# Varying a minibinder against a TetR family regulator

The target was a TetR family transcriptional regulator from Bacillota.

Target sequence: MGKREDILNATLDLITEEGLQSITFSKIFKRANVGSATFYHYFDNKEVLVNELYKNTSKQMSEFVIKDYDIAATLYEKFRFFLKKTADFAISHPNELWFLENYAHSPFISEEIRNAVDPTISEFINIIAEGQRQGIIKDMNPVVCFQIVGGSILFVIRGHLSNKYPLSDSEIQQTIEVCWKGIKV

Starting minibinder: SAEKERLKANLLSALKKIQEARAAGDKELTDKYFDEFDDAAVDIEEFFDARGMAKAMEVLEDAWLSAGKMRIEGDYTDEELLEQVNKIVEAVNS

Folding the sequences together gives this model.
Amino acid sequence: MGKREDILNATLDLITEEGLQSITFSKIFKRANVGSATFYHYFDNKEVLVNELYKNTSKQMSEFVIKDYDIAATLYEKFRFFLKKTADFAISHPNELWFLENYAHSPFISEEIRNAVDPTISEFINIIAEGQRQGIIKDMNPVVCFQIVGGSILFVIRGHLSNKYPLSDSEIQQTIEVCWKGIKV
Amino acid sequence: SAEKERLKANLLSALKKIQEARAAGDKELTDKYFDEFDDAAVDIEEFFDARGMAKAMEVLEDAWLSAGKMRIEGDYTDEELLEQVNKIVEAVNS
Repeated sequence: MGKREDILNATLDLITEEGLQSITFSKIFKRANVGSATFYHYFDNKEVLVNELYKNTSKQMSEFVIKDYDIAATLYEKFRFFLKKTADFAISHPNELWFLENYAHSPFISEEIRNAVDPTISEFINIIAEGQRQGIIKDMNPVVCFQIVGGSILFVIRGHLSNKYPLSDSEIQQTIEVCWKGIKV
Repeated sequence: SAEKERLKANLLSALKKIQEARAAGDKELTDKYFDEFDDAAVDIEEFFDARGMAKAMEVLEDAWLSAGKMRIEGDYTDEELLEQVNKIVEAVNS
């Protein structure tokens, strides 16, 4: 059952290469090696396709980040795990990250999909909130803490992917440590 | 224009072939002629895209999607398919 994913992958490639406004059925069909009948089996129109792509890509990142998460680990170990997995996704899936970031606030993506609860994000915010209850993490809005540390690691990775500087695994770990020290008491 | 007439003629030719193959009960040939229909629709899409004809493009894409669903489901009349083709022809004339 690979045709749905072929269409989604082709669409992601086309959006990252040419932008959403340049997408046509002919380009999608050619890139995915499908015809109109196969396309309609999966998607009603281009708007549905792009929204499903965002939803699918968001799920892909969410699942990647949570994979092998240890609920029994220490607060610090959980924090480090989430940020490391986020960095790893950004490095291994740069087109997916670019798409999610560029369309996170776009009117092309429905309010329902943009506002959907992401269980991986919810868990990371819960980790921060628990650290605050324990007196380990600063007493501030846990969603803002999430934005600070998540935003920081992703922005550092984006700079590296734009060829502004090299970035080793140890430098990624140092970035995570800076984030931790920034929010701890 | 001559280009518009060619685009319309190619689409209508594919439609006629689909209808004839379907009437003969030849599913394989019907499917082949839907491929020709898709080729004709691609040419029309490219014509509209090159000229920024956004409203005509929307009509084409909606009708093309409808025809594709008919192809998959198989439960449609010749008149239903013709109706979608006529929308595309009118869009080319616009």

All structures and binding effects described here were computed, and only experiments could confirm them.

## E61M

The E61M variant's predicted affinity for the target decreased. On the binder's third helix, E61 had rested against target F25 and formed a salt bridge with target K46. With methionine, the binder could not be placed reliably, perhaps in part because a neutral side chain cannot pair with the lysine. The starting design remained the running best.

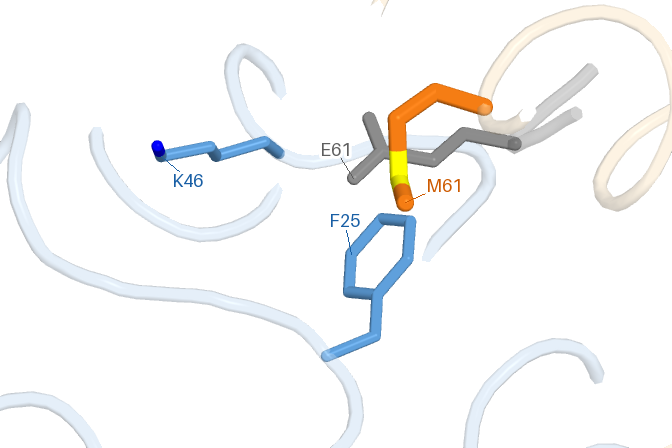
E61M, with the old side chain in gray, the new one in orange and target F25 and K46 in blue. Throughout, dashed lines are the polar contacts of just the one model drawn; the description keeps to bonds found in a majority of the models.

## V42N

The binder bearing V42N was predicted to engage the target about as tightly as the running best did. In the second helix, valine's packing against target S26 gave way to a hydrogen bond from asparagine. A small polar serine can accept either kind of neighbor, and the trade appeared even. V42 stayed.

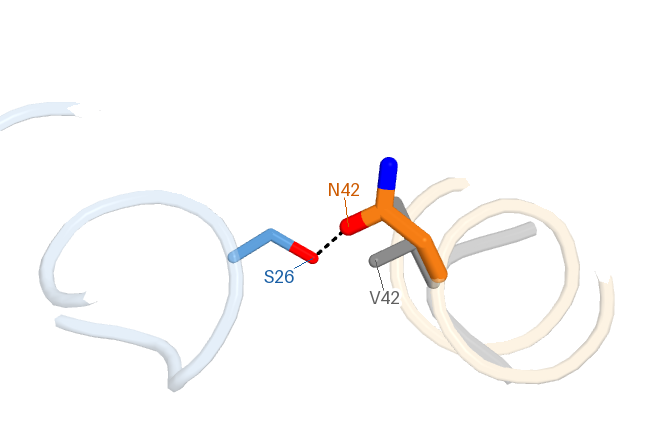
V42N beside target S26.

## W64S

The binder was altered by W64S, and its modelled grip loosened. From the third helix, tryptophan had lain against target F25, F29 and S36, while its backbone hydrogen-bonded to target Y40. The serine variant had no dependable binding arrangement, probably because so small a side chain could not cover the phenylalanines. It was set aside.

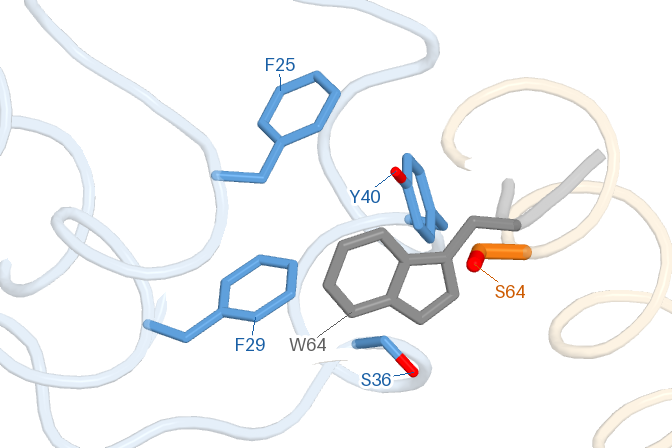
W64S with target F25, F29, S36 and Y40.

## W64F

The W64F variant's computed affinity was roughly maintained. Phenylalanine still met target F25, F29 and S36. The backbone hydrogen bond to target Y40 disappeared, while binder D38 gained packing against target S36. Together with the serine result, this suggested that a smaller aromatic ring supplied enough nonpolar surface. The running best kept W64.

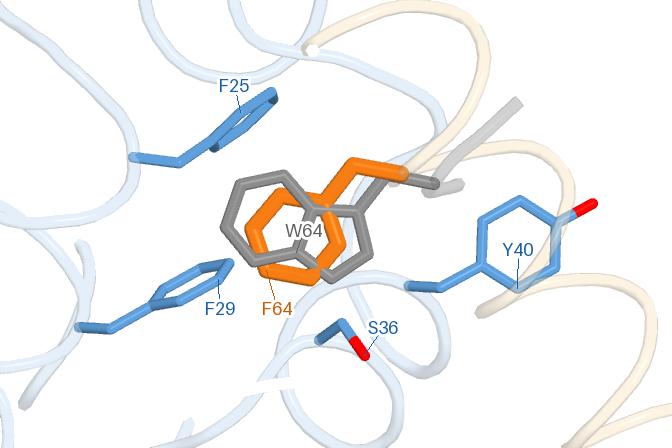
W64F with target F25, F29, S36 and Y40.

## E45D

The binder bearing E45D was predicted to engage the target far more tightly than the running best did, and took its place. This second-helix glutamate had touched target T24 and F25, hydrogen-bonding to the backbone of F25 and S26 and to the S26 side chain. Aspartate concentrated on S26, keeping those hydrogen bonds and packing against it.

Elsewhere, binder E46 gained a salt bridge with target K30, and binder E61 a hydrogen bond to the target's F25 backbone. Aspartate is one carbon shorter, which may have let this particular design settle into a better position.

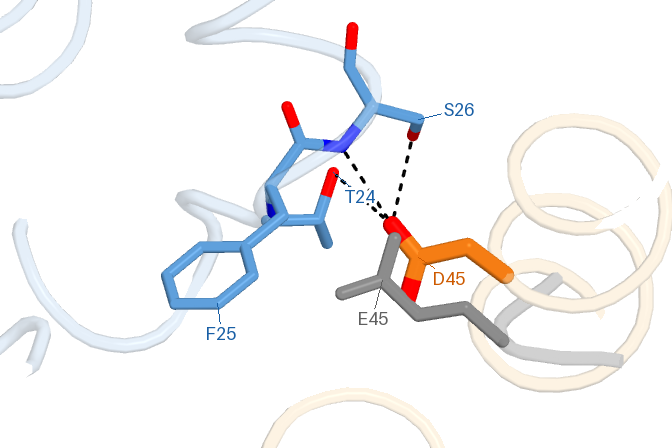
E45D with target T24, F25 and S26.

## R71H

Altering the binder by R71H tightened its predicted grip. Both arginine and histidine leaned on target A37 from the third helix, and binder D38 now also reached target G35. A compact ring may suit the small alanine better than a long, charged chain does, though the contacts offered little evidence. R71H joined E45D in the running best.

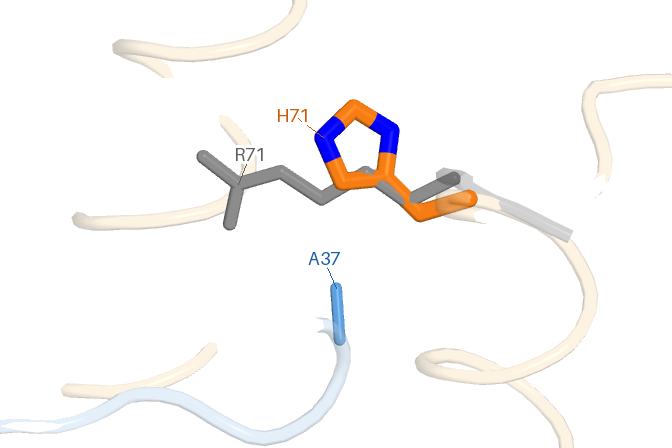
R71H beside target A37.

## A41L

The A41L variant's predicted affinity decreased. Neither residue at this second-helix position made lasting contact with the target, but binder D49 lost its contact with target T24. The bulkier leucine may have disturbed the binder's own packing and shifted the interface indirectly. A41 was retained.

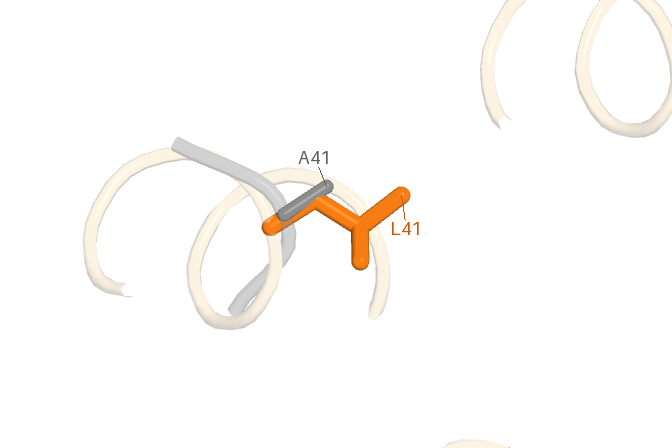
A41L, with no target residue near enough to show.

## K69F

The binder bearing K69F was expected to engage the target far less tightly than the running best did. In the third helix, lysine had lain against target Y40, and so did phenylalanine, so the contacts did not explain the drop. Losing a positive charge near target D44 might have mattered, although the starting design's salt bridge between them was already absent. K69 stayed.

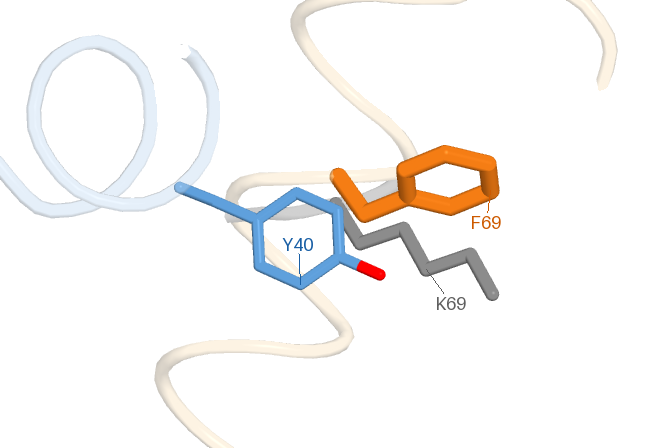
K69F beside target Y40.

## D45M

The binder was altered by D45M, which greatly loosened its computed grip. Aspartate had hydrogen-bonded to the backbone and side chain of target S26, a role that methionine's largely nonpolar side chain would fill poorly. No trustworthy placement on the target emerged, and the mutation was dropped.

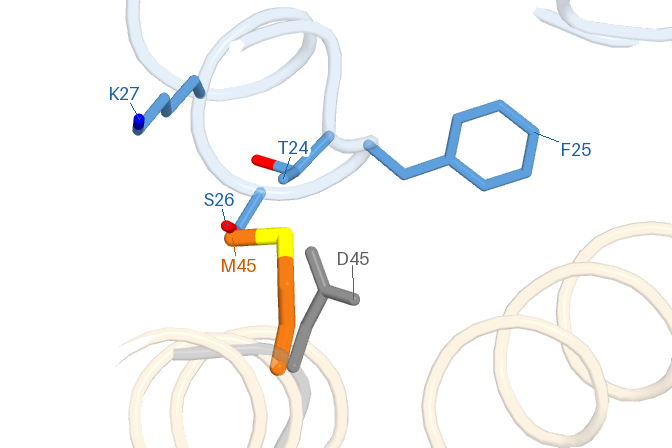
D45M laid onto the earlier design's pose, with target T24, F25, S26 and K27.

## L65T

The L65T variant's modelled affinity fell sharply. From the third helix, leucine had nestled among target F25, F39, Y40 and N45, whereas threonine only grazed target F25 and D44. Binder D38 also lost touch with target G35, and binder H71 with target A37. Threonine was probably too short and polar to fill this largely aromatic patch, and L65 remained.

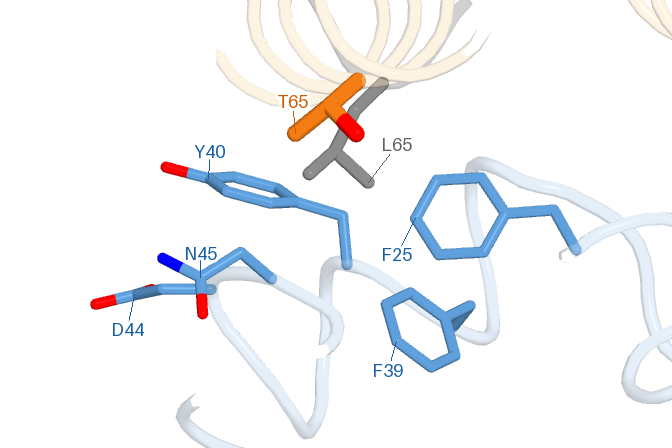
L65T with target F25, F39, Y40, D44 and N45.

## V89I

The binder bearing V89I was predicted to hold the target about as tightly as the running best did. Neither side chain at this fourth-helix position touched the target consistently, so the conservative swap presumably had little to affect. It was not carried forward.

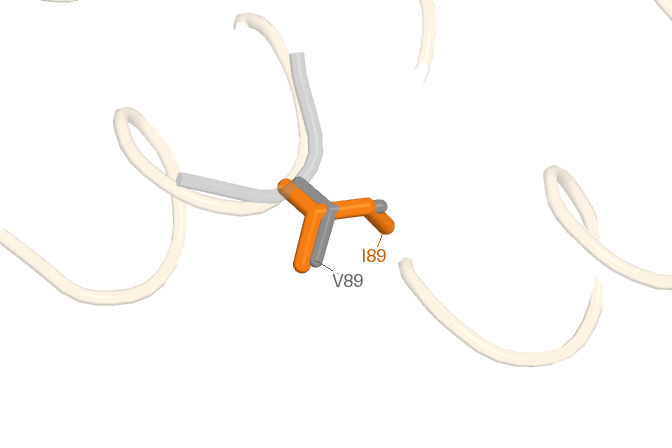
V89I, with no target residue close enough to draw.

## E61L

Altering the binder by E61L greatly loosened its predicted grip. Glutamate had packed against target F25, hydrogen-bonded to its backbone and paired with target K46. Leucine could supply neither polar interaction, which may be why, like methionine earlier, it left the binder's position uncertain. E61 was kept.

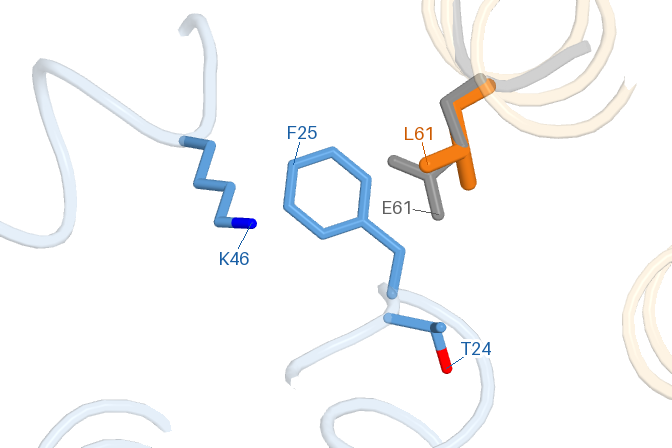
E61L with target T24, F25 and K46.

## I72L

The I72L variant's computed affinity increased. In the running best, this third-helix isoleucine touched only target A37. Leucine also reached target Y40 and H41, recovering contacts seen in the starting design. The residues are the same size, but leucine branches farther from the backbone, a shape that may have fitted better here. I72L entered the running best alongside E45D and R71H.

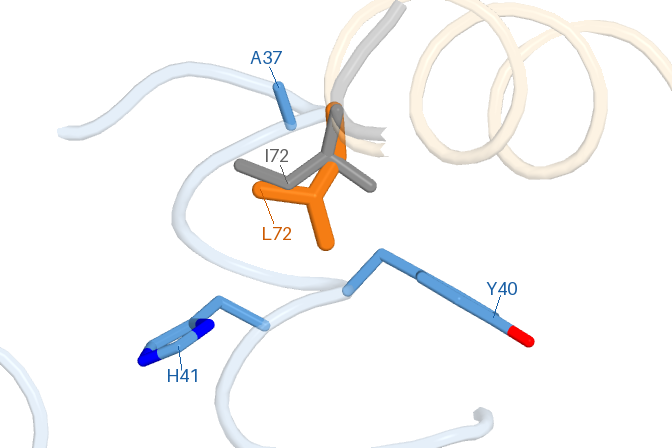
I72L with target A37, Y40 and H41.

## E61A

The binder bearing E61A was modelled as engaging the target less tightly than the running best did. Alanine still touched target F25 but lost the hydrogen bond to its backbone and the salt bridge with target K46. Binder D49, L65 and L72 also parted from target T24, Y40 and A37, respectively. Nonpolar contact again seemed a poor substitute for the carboxylate, and E61 stayed.

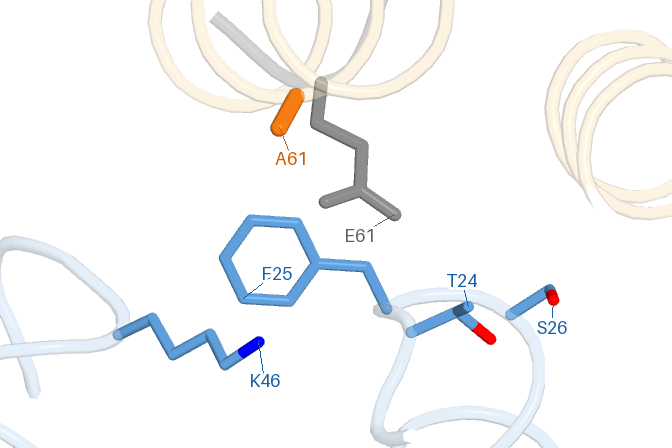
E61A with target T24, F25, S26 and K46.

## L72D

The binder was altered by L72D, and its predicted grip stayed much as it was. Aspartate gave up leucine's contact with target Y40, kept those with target A37 and H41, and added a hydrogen bond to H41. That bond may have offset the lost packing. The running best retained leucine.

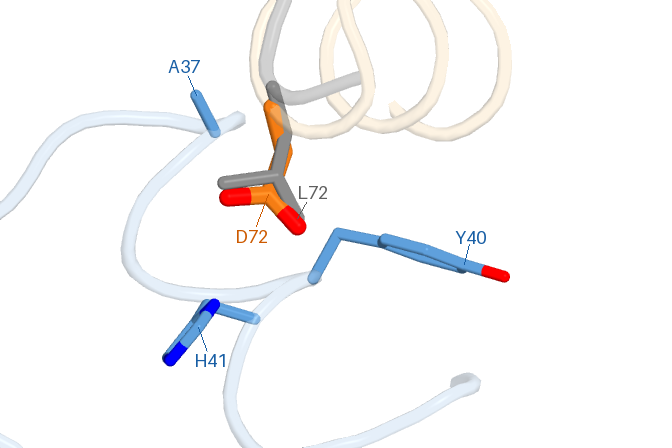
L72D with target A37, Y40 and H41.

## D45E

The D45E variant's expected affinity was essentially maintained. Glutamate preserved the interactions with target S26 and again reached target T24 and the F25 backbone. Meanwhile, binder D49 and M57 lost contact with target T24, and binder L72 with target A37.

Reversing E45D thus did not undo its large gain. The contacts did not resolve why, but the benefit of the shorter acid may have depended on the rest of the binder, which now carried R71H+I72L. D45 stayed.

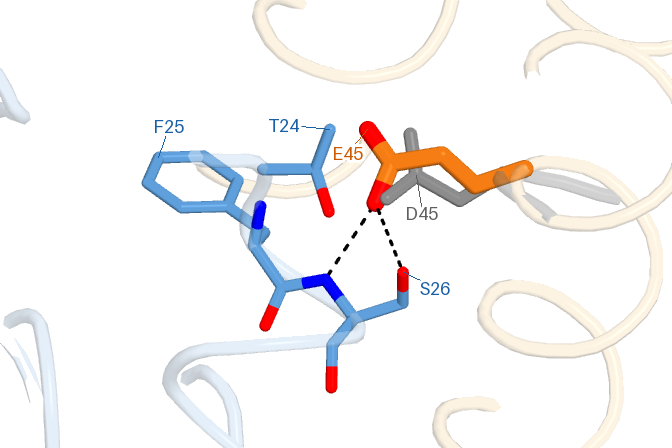
D45E with target T24, F25 and S26.

## D45A

The binder bearing D45A was predicted to engage the target less tightly than the running best did. Alanine merely brushed target S26, without aspartate's hydrogen bonds. Binder E61 and W64 picked up contacts with target T24 and S26, respectively, while binder D49 lost target T24 and binder L72 lost target A37. The new packing apparently could not make up for these losses, and the mutation was left out.

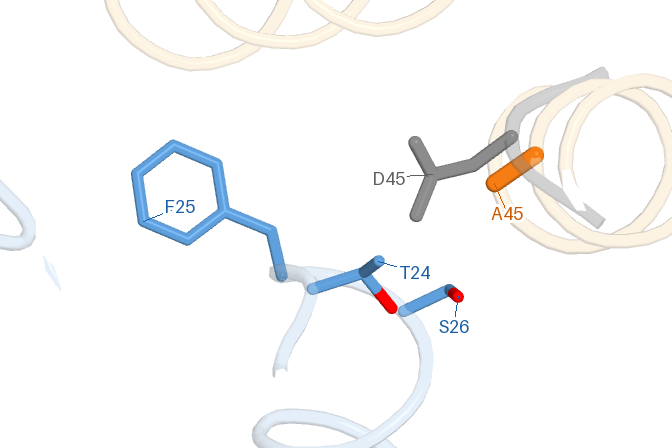
D45A with target T24, F25 and S26.

## What this target wants from a binder

The best design overall was E45D+R71H+I72L. It was predicted to bind far better than the start, with a confidently modelled interface.

Final sequence: SAEKERLKANLLSALKKIQEARAAGDKELTDKYFDEFDDAAVDIDEFFDARGMAKAMEVLEDAWLSAGKMHLEGDYTDEELLEQVNKIVEAVNS

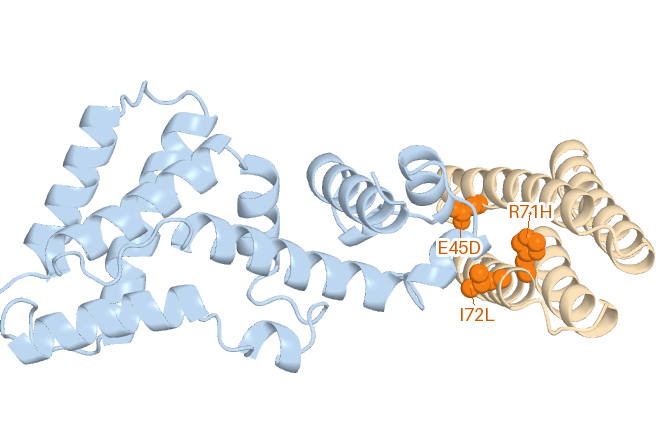
The final complex, with the target in pale blue, the binder in pale orange and the side chains of E45D+R71H+I72L as orange spheres.

The predictions favored an interface carried by the binder's second and third helices, with acids at positions 45 and 61. Position 45 called for a carboxylate to hydrogen-bond with target S26, and aspartate was far better than glutamate in one setting and comparable in another. At 61, glutamate bridged to target K46 and outperformed every replacement tried.

Against the target's aromatic residues, the predictions favored nonpolar bulk: tryptophan or phenylalanine at binder position 64, and leucine at 65. Farther along that helix, they preferred lysine at 69, histidine at 71, and leucine or aspartate at 72. Position 42 accepted valine or asparagine.

The changes to avoid, by these estimates, were nonpolar residues at 45 or 61, small polar ones at 64 or 65, phenylalanine at 69 and leucine at 41.